Reading a nanobody interface on elongation factor Ts, one change at a time

Target, elongation factor Ts from Bacteria (possibly one domain of it): MARTDEFKTLVNNIAMQIAAMSPRYVRREDIPESVIAHEREVFRAQALEEGKPEAVVDRIVEGRIEKFYQEACLLEQAFIRDEERTVDDIIKDAITRTGENMLVRRFARFQLGESLEA
Binder, a nanobody, as it stands at the start: QVQLQESGGGLVQAGGSLRLSCKASGIRSIIYQMTWYRQAPGKERELVALIFNGGRTQTVDSVKGRFTISRDNVQNTVYLEMNNLKPEDTAVYYCNAQTLKNDREYWGQGTQVTVSS

Predicted complex (target, then binder):
Amino acid sequence: MARTDEFKTLVNNIAMQIAAMSPRYVRREDIPESVIAHEREVFRAQALEEGKPEAVVDRIVEGRIEKFYQEACLLEQAFIRDEERTVDDIIKDAITRTGENMLVRRFARFQLGESLEA
Amino acid sequence: QVQLQESGGGLVQAGGSLRLSCKASGIRSIIYQMTWYRQAPGKERELVALIFNGGRTQTVDSVKGRFTISRDNVQNTVYLEMNNLKPEDTAVYYCNAQTLKNDREYWGQGTQVTVSS
Repeated sequence: MARTDEFKTLVNNIAMQIAAMSPRYVRREDIPESVIAHEREVFRAQALEEGKPEAVVDRIVEGRIEKFYQEACLLEQAFIRDEERTVDDIIKDAITRTGENMLVRRFARFQLGESLEA
Repeated sequence: QVQLQESGGGLVQAGGSLRLSCKASGIRSIIYQMTWYRQAPGKERELVALIFNGGRTQTVDSVKGRFTISRDNVQNTVYLEMNNLKPEDTAVYYCNAQTLKNDREYWGQGTQVTVSS
């Protein structure tokens, strides 16, 4: 009973997160290298246009790429109902609280990509 | 109400070790990057090491192999383990946090590290 309600709450929270925050990917490993390369070029051009010294540009770009991951990847996004935790933290907590419930584990492992396609 | 609090600084002999800590409190956002900077008297503030929320790190060449940065994302705390300290490492060490929400930047007040020869 409580485990079924916990799973339903998780699924609803993820659906709400996707609708509100529009992640493009589930996890950073899903991003094609060409997309990352393009984002690097954009961020590098922006840093140079802002007058940043070339000696520090690469470090600035890596910071901006990290921020890009955390905006584009569902698991790395700040959870809209608790911005101190990521969506990944929420899912891990749900797995723990339900005693490794198989519905929650299967959803986390296999079904998040399908949620993005909706 | 945002506070970055450094600790772990002090006086140490050359060759010694220190572990700096910086706890961030009052931040209601994911901190995507935490950074240690240092500033020696009469010098510009310089980056020492940084760590991203995902755990990737960067460390400047002058402290490579001697300093290690790590973080605890649950406690919003970053650490700098400093080994084989040299007199040229003497500086005020500052903690910096950059948040995902509104891309805000926060600084600590600094902790003094003094390395005697």

Elongation factor Ts helps recharge elongation factor Tu during bacterial protein synthesis. The site of interest on it combines helix residues Arg28, Arg59, Glu62, Gly63, Glu66, Lys67, Gln70 and Asp89 with loop residues Ala78, Glu83, Glu84, Arg85 and Thr86. It is rich in charge of both signs. The nanobody can meet it with three loops, CDR1, CDR2 and CDR3, and its residues are numbered straight along the chain. Structures and outcomes here are all computed, not measured, so every statement about binding is a prediction. For the starting binder, the model gives no placement on the target that can be trusted.

Consider first a single change in CDR3, L100Y. It replaces a greasy, branched side chain with a larger aromatic one that carries a hydroxyl. What Leu100 touches at this stage is unknown. Does the ring help? The calculation disfavors it, and Leu100 stays. The new pose is no more trustworthy than the old, so the contacts offer no explanation.

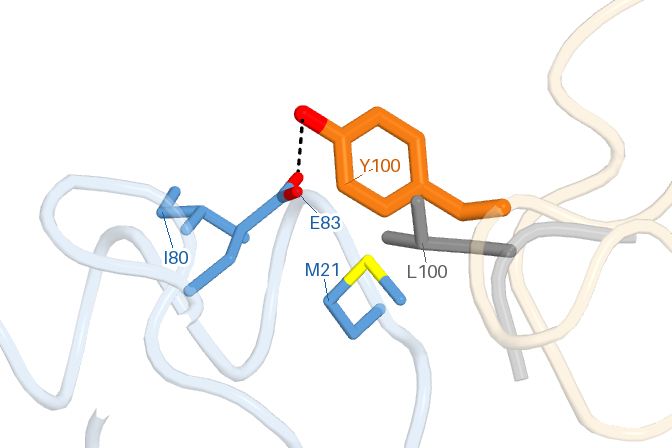
Close-up of L100Y, with the old side chain gray, the new one orange and target residues Met21, Ile80 and Glu83 blue; the old binder is laid onto the new pose. Throughout, dashed lines are the polar contacts of just the one model drawn; only those that persist from model to model count as bonds in the text.

Now take three changes together in CDR2: F52Y, R56K and Q58D. The first adds a hydroxyl to a ring, the second swaps one positive side chain for another, and the third introduces a negative charge. The old contacts are again unknown. What happens to binding? It is predicted to improve, and this becomes the best design so far. A clear interface now appears. Tyr52 packs on the target's Gly63 and Glu66 and hydrogen-bonds to the backbone of Gly63, Lys56 forms a salt bridge with Glu62, and Asp58 packs on Arg59 and pairs with its charge. The opposite charges probably help, but the three changes cannot be ranked against each other.

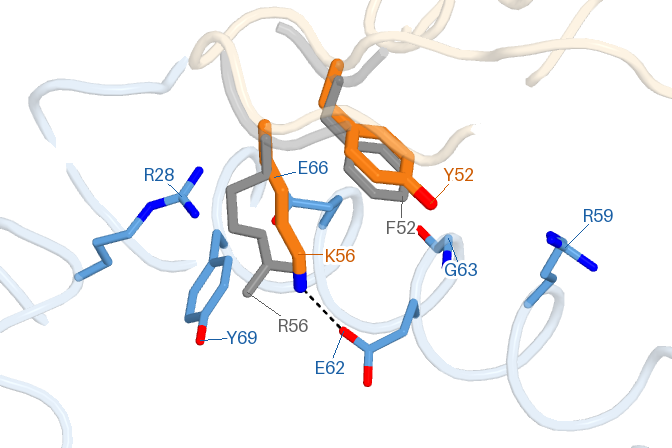
Close-up of F52Y and R56K, with target residues Arg28, Arg59, Glu62, Gly63, Glu66 and Tyr69.

Turn to CDR1 with I27Q, S29L and Y32R. In the best design so far, Ile27 lightly grazes Glu84, Ser29 does the same to Glu83 and Glu84, and Tyr32 packs on Lys67. Can this loop take such different chemistry? Computed binding goes down by a large margin, and the changes are dropped. No reliable pose remains. Arg32 would bring a positive charge close to the positive Lys67, which may be part of the trouble, though the other two changes could contribute.

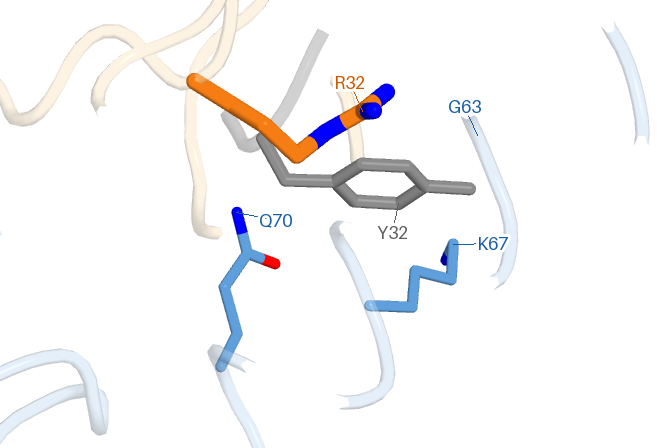
Close-up of Y32R, with target residues Gly63, Lys67 and Gln70.

What if Asp58 alone becomes an aromatic residue? The change is D58Y, at the CDR2 position that packs on Arg59 and forms a salt bridge with it. The calculation disfavors this strongly, so Asp58 is kept. The new interface cannot be read with confidence. Tyr is much bulkier than Asp and cannot form the salt bridge, and either difference may matter.

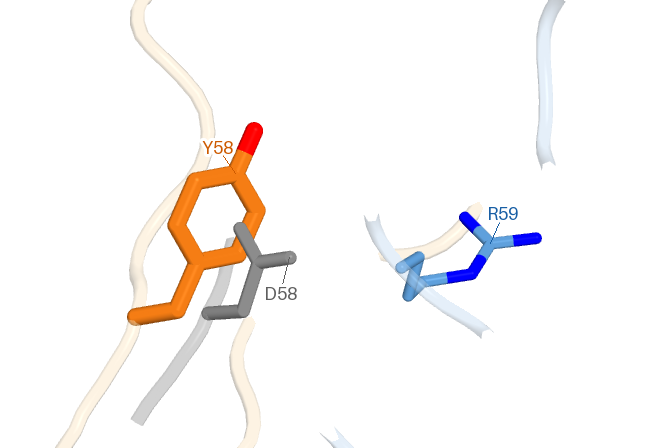
Close-up of D58Y, with target residue Arg59.

The next design makes three gentler changes: I27L, I30L and D58E. Ile27 only grazes Glu84. Ile30 packs on Ala78, Glu84, Arg85 and Thr86, and shares a backbone-to-backbone hydrogen bond with Glu83. Asp58 holds Arg59. Is keeping the same kind of side chain enough? Binding is predicted to be worse, and the best design so far is unchanged. The pose is no longer dependable. Leu is branched differently from Ile, and Glu is longer than Asp, so shape may matter here as well as chemical type, but no one change can be blamed.

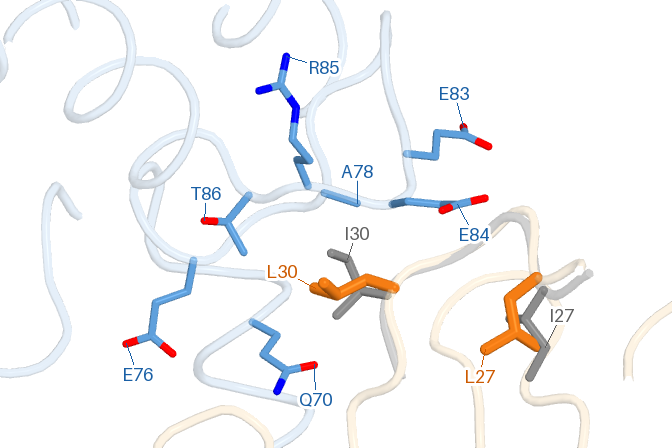
Close-up of I30L and I27L, with target residues Gln70, Glu76, Ala78, Glu83, Glu84, Arg85 and Thr86.

Suppose the aromatic ring in CDR1 moves, through S29Y and Y32L. Ser29 has only slight contact with Glu83 and Glu84, while Tyr32 packs on Lys67. Does the ring work as well from position 29? The calculation says no: this design is disfavored, and both original residues stay. Its contacts cannot be trusted. Leu32 lacks the flat ring that Tyr32 lays on Lys67, a plausible cost, but the pair is not separated.

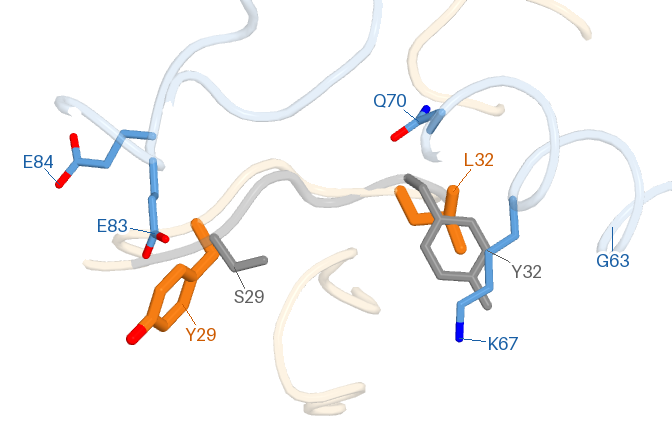
Close-up of Y32L and S29Y, with target residues Gly63, Lys67, Gln70, Glu83 and Glu84.

How particular is position 52? The change Y52H replaces a large ring with a smaller, more polar one. Tyr52 packs on Gly63 and Glu66 and hydrogen-bonds to the backbone of Gly63. Computed binding falls sharply, and Tyr52 remains. With His52 no convincing pose is found. The likely reason is that His has neither the size nor the hydroxyl of Tyr.

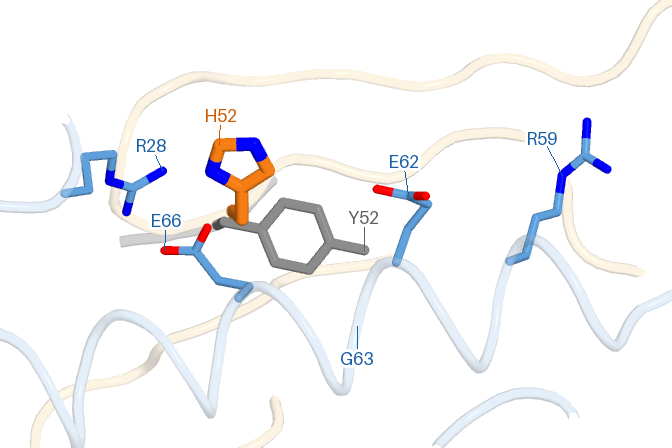
Close-up of Y52H, with target residues Arg28, Arg59, Glu62, Gly63 and Glu66.

Back in CDR3, Leu100 can now be seen packing on Lys67 and Gln70. Would a much larger surface, L100W, cover them better? It is strongly disfavored by the calculation, and Leu100 is retained. The model loses its grip on the pose. Trp may simply be too bulky for the space Leu fills.

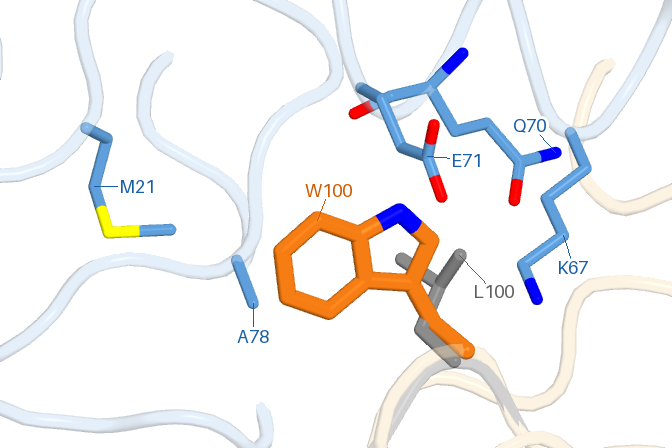
Close-up of L100W, with target residues Met21, Lys67, Gln70, Glu71 and Ala78.

Another design combines I27H, Y32L and D103T. Ile27 grazes Glu84, Tyr32 packs on Lys67, and Asp103, in CDR3, forms a salt bridge with that same Lys67. How does binding respond when all three change? It is predicted to be far worse, and none of the changes is kept. No clear interface survives. Thr103 has no charge to offer Lys67, which probably costs something, but its share cannot be told from the others.

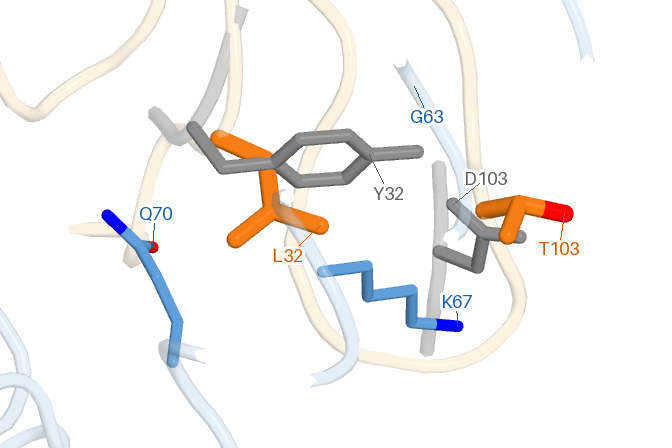
Close-up of Y32L and D103T, with target residues Gly63, Lys67 and Gln70; the variant is laid onto the earlier design's pose.

Is Phe, smaller than Trp and without Tyr's hydroxyl, a better ring for position 100? L100F tests the residue that packs on Lys67 and Gln70. The answer is a large predicted loss, and Leu100 stays. The pose is again uncertain. Since Phe is greasy, as Leu is, the size or shape of the ring is the likelier problem.

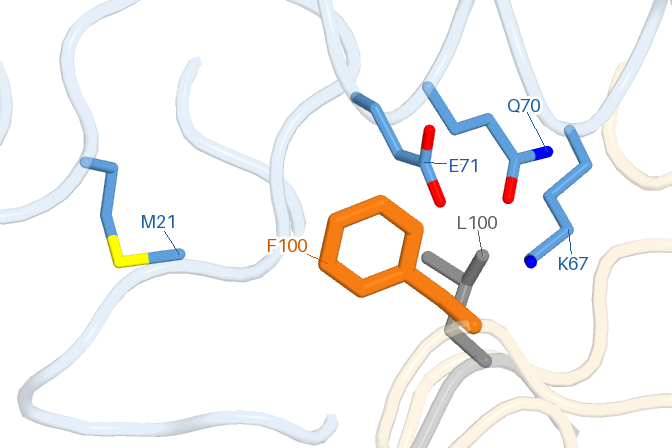
Close-up of L100F, with target residues Met21, Lys67, Gln70 and Glu71.

Now Y32F, which removes only a hydroxyl from the CDR1 ring packed on Lys67. Does that hydroxyl earn its place? Apparently not: binding is predicted to improve, and the design with Phe32 becomes the best so far. Phe32 packs on Glu66, Lys67 and Gln70, and Lys56 now packs on Glu66 too. Asp58 loses its packing on Arg59 but keeps the salt bridge. A less polar ring may suit a position that works by packing.

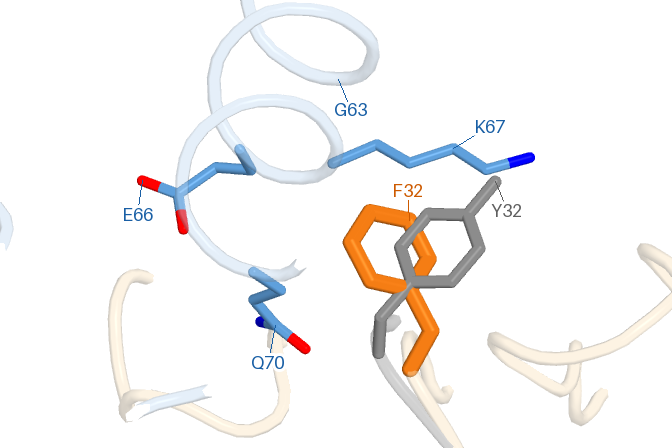
Close-up of Y32F, with target residues Gly63, Glu66, Lys67 and Gln70.

Two changes come next, G54S in CDR2 and Q98I in CDR3. Gly54 just brushes Gln70, and Gln98 has no lasting contact with the target. What do a small hydroxyl and a greasy side chain do here? Computed binding goes up, and both are carried forward. Ser54 hydrogen-bonds to Glu66, and the neighboring Asn53 gains a hydrogen bond to Gln70. Ile98 still has no steady contact. The new polar contacts are a plausible source of the gain, but an indirect effect of Ile98 cannot be excluded.

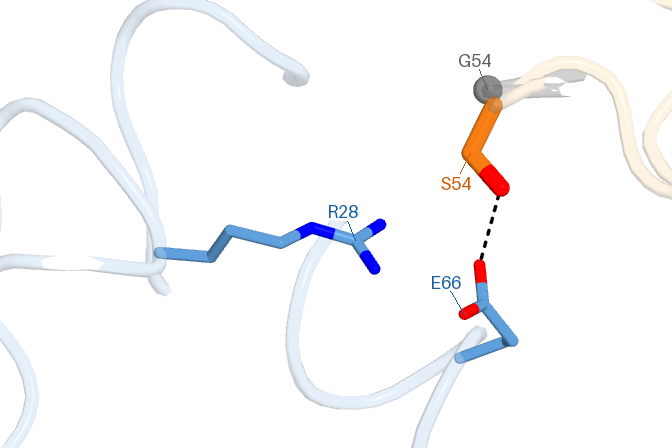
Close-up of G54S, with target residues Arg28 and Glu66.

What if position 52 loses its ring altogether? This design pairs Y52N with D58E. Tyr52 packs on Gly63 and Glu66 and bonds to the backbone of Gly63, while Asp58 pairs with Arg59. The calculation disfavors the pair heavily, and the best design so far stands. No pose can be relied on. Asn is polar but far smaller than Tyr, so lost packing is a reasonable suspect, with the part played by Glu58 unresolved.

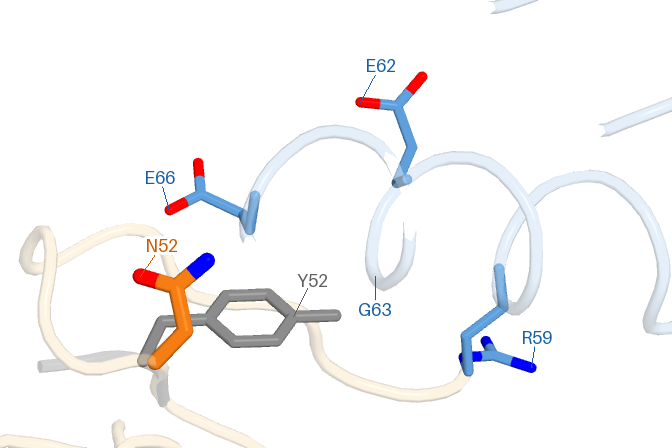
Close-up of Y52N, with target residues Arg59, Glu62, Gly63 and Glu66; the variant is laid onto the earlier design's pose.

Does Ile27 matter, given that it only grazes Glu84? I27V trims it slightly. Predicted binding is essentially level, so the best design so far keeps Ile27. Val27 grazes Glu84 in the same way, and a small trim at the edge of the interface would be expected to change little.

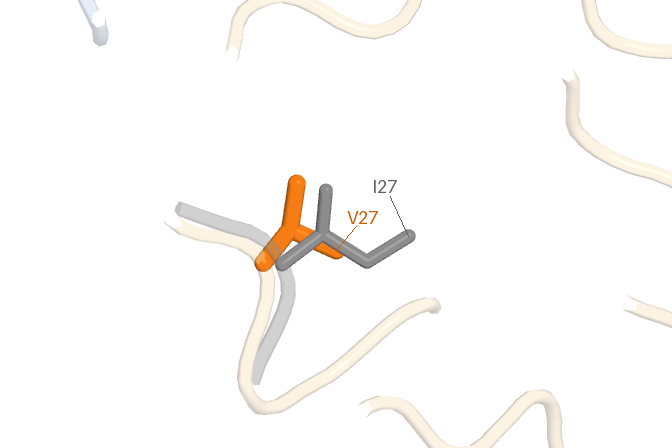
Close-up of I27V, with no target residue close enough to be drawn.

Consider K56R, D58Y and D103G together. Lys56 forms a salt bridge with Glu62 and packs on Glu66, Asp58 pairs with Arg59, and Asp103 pairs with Lys67. Can a stronger grip in one place pay for losses in others? Binding is predicted to be worse, and all three are set aside. Arg56 does reach further, with salt bridges to both Glu62 and Glu66, and Tyr58 packs on Arg59. But Gly103 has no steady contact, and Asn53 loses its bond to Gln70. Two lost salt bridges may outweigh the gain, though the changes are not separated.

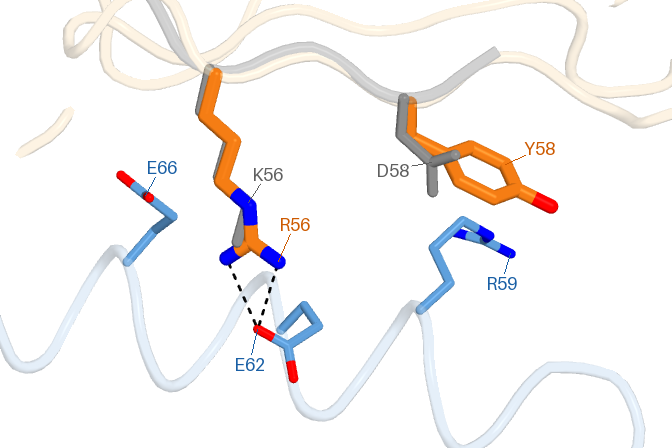
Close-up of K56R and D58Y, with target residues Arg59, Glu62 and Glu66.

Does position 58 need its charge, then? D58N keeps nearly the same size but gives up the salt bridge with Arg59. The result is about even, and Asp58 remains. Asn58 instead hydrogen-bonds to Glu62 and packs on it. Tyr52 also gains a hydrogen bond to Glu62, and both Tyr52 and Lys56 pack there. These new contacts may make up for the lost charge pair.

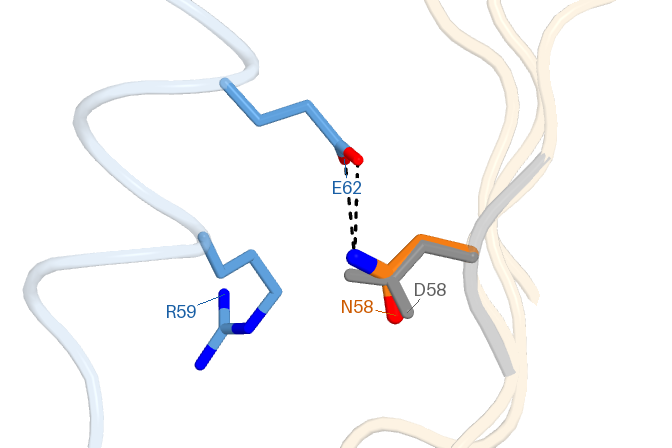
Close-up of D58N, with target residues Arg59 and Glu62.

Next is N53Y, in CDR2, where Asn53 hydrogen-bonds to Gln70. Is a large ring worth giving up that bond? The calculation favors the change, and Tyr53 joins the best design so far. It packs on Thr86 and hydrogen-bonds to Asp89. In exchange, Phe32 no longer packs on Gln70, nor Lys101 on Glu83. The longer side chain probably helps by reaching a part of the target that Asn53 does not contact.

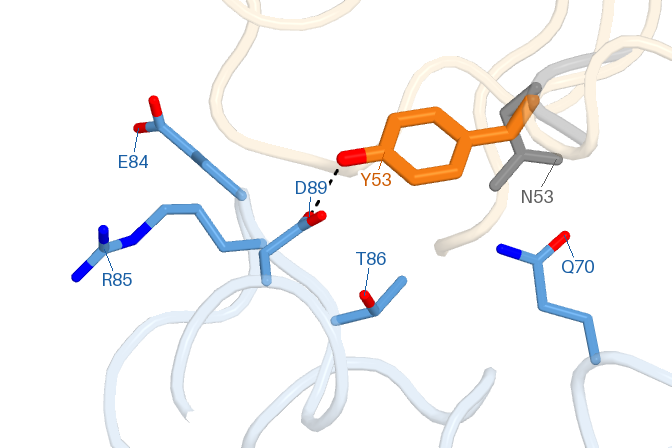
Close-up of N53Y, with target residues Gln70, Glu84, Arg85, Thr86 and Asp89.

Would a smaller ring do the same job? Y53H tests the residue that packs on Thr86 and bonds to Asp89. Predicted binding is about the same, so Tyr53 is kept. His53 only skims Gln70 and Thr86, while Lys101 packs on Glu83 again. That regained contact may offset what is lost at position 53.

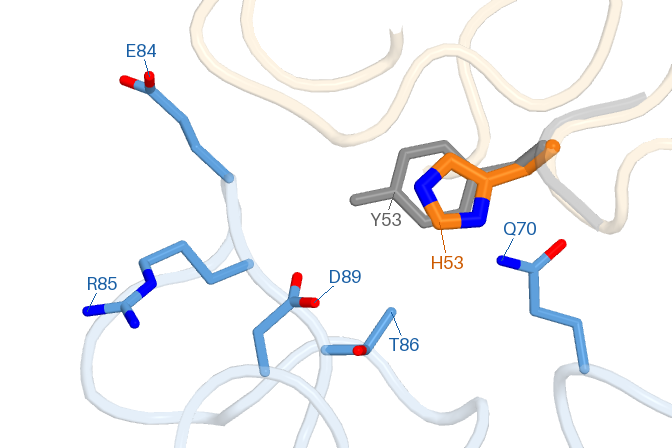
Close-up of Y53H, with target residues Gln70, Glu84, Arg85, Thr86 and Asp89.

The best design overall is therefore the one with Tyr53. It differs from the starting binder by Y32F, F52Y, N53Y, G54S, R56K, Q58D and Q98I, and it is predicted to bind far better, through an interface the model places with confidence.

Best design: QVQLQESGGGLVQAGGSLRLSCKASGIRSIIFQMTWYRQAPGKERELVALIYYSGKTDTVDSVKGRFTISRDNVQNTVYLEMNNLKPEDTAVYYCNAITLKNDREYWGQGTQVTVSS

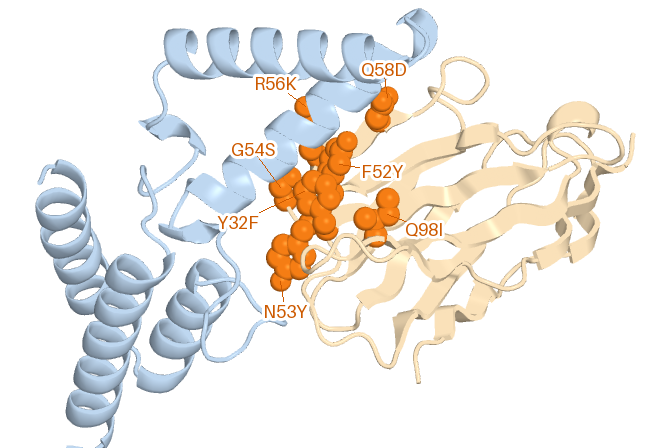
The whole complex, with the target pale blue, the binder pale orange and the side chains that differ from the start shown as orange spheres.

What does this target want from a binder? The predictions favor a mix of snug packing and matched charges. Position 52 wants Tyr, which packs on Gly63 and Glu66; His alone is far worse, and Asn fares badly in company with another change. Position 32 wants an aromatic ring, Phe ahead of Tyr; Leu and Arg appear only in losing combinations. Position 100 wants Leu against Lys67 and Gln70, and Tyr, Trp and Phe all lose there, so large rings are best avoided.

Charge matters around these contacts. Lys56 suits Glu62 and Glu66, Asp103 suits Lys67, and Lys101 forms a salt bridge with Glu83, although none of these three is tested alone. At position 58, a short polar side chain seems to be what counts: Asp and Asn come out level, Tyr is far worse, and Glu appears only in losing combinations. Ser54 can bond to Glu66, but its benefit is not separated from that of Ile98. Position 53 gains from Tyr, with His about as good. Ile30 makes broad contact with the loop from Ala78 to Thr86, and its one replacement, Leu, comes in a losing group. Position 27 tolerates Val and seems to matter little.

The predictions therefore favor keeping Tyr52 and Leu100, an aromatic residue at 32 and a small polar one at 58, and placing charges opposite their partners. They advise against bulk at 100 or 58, and offer a tentative warning against positive charge beside Lys67.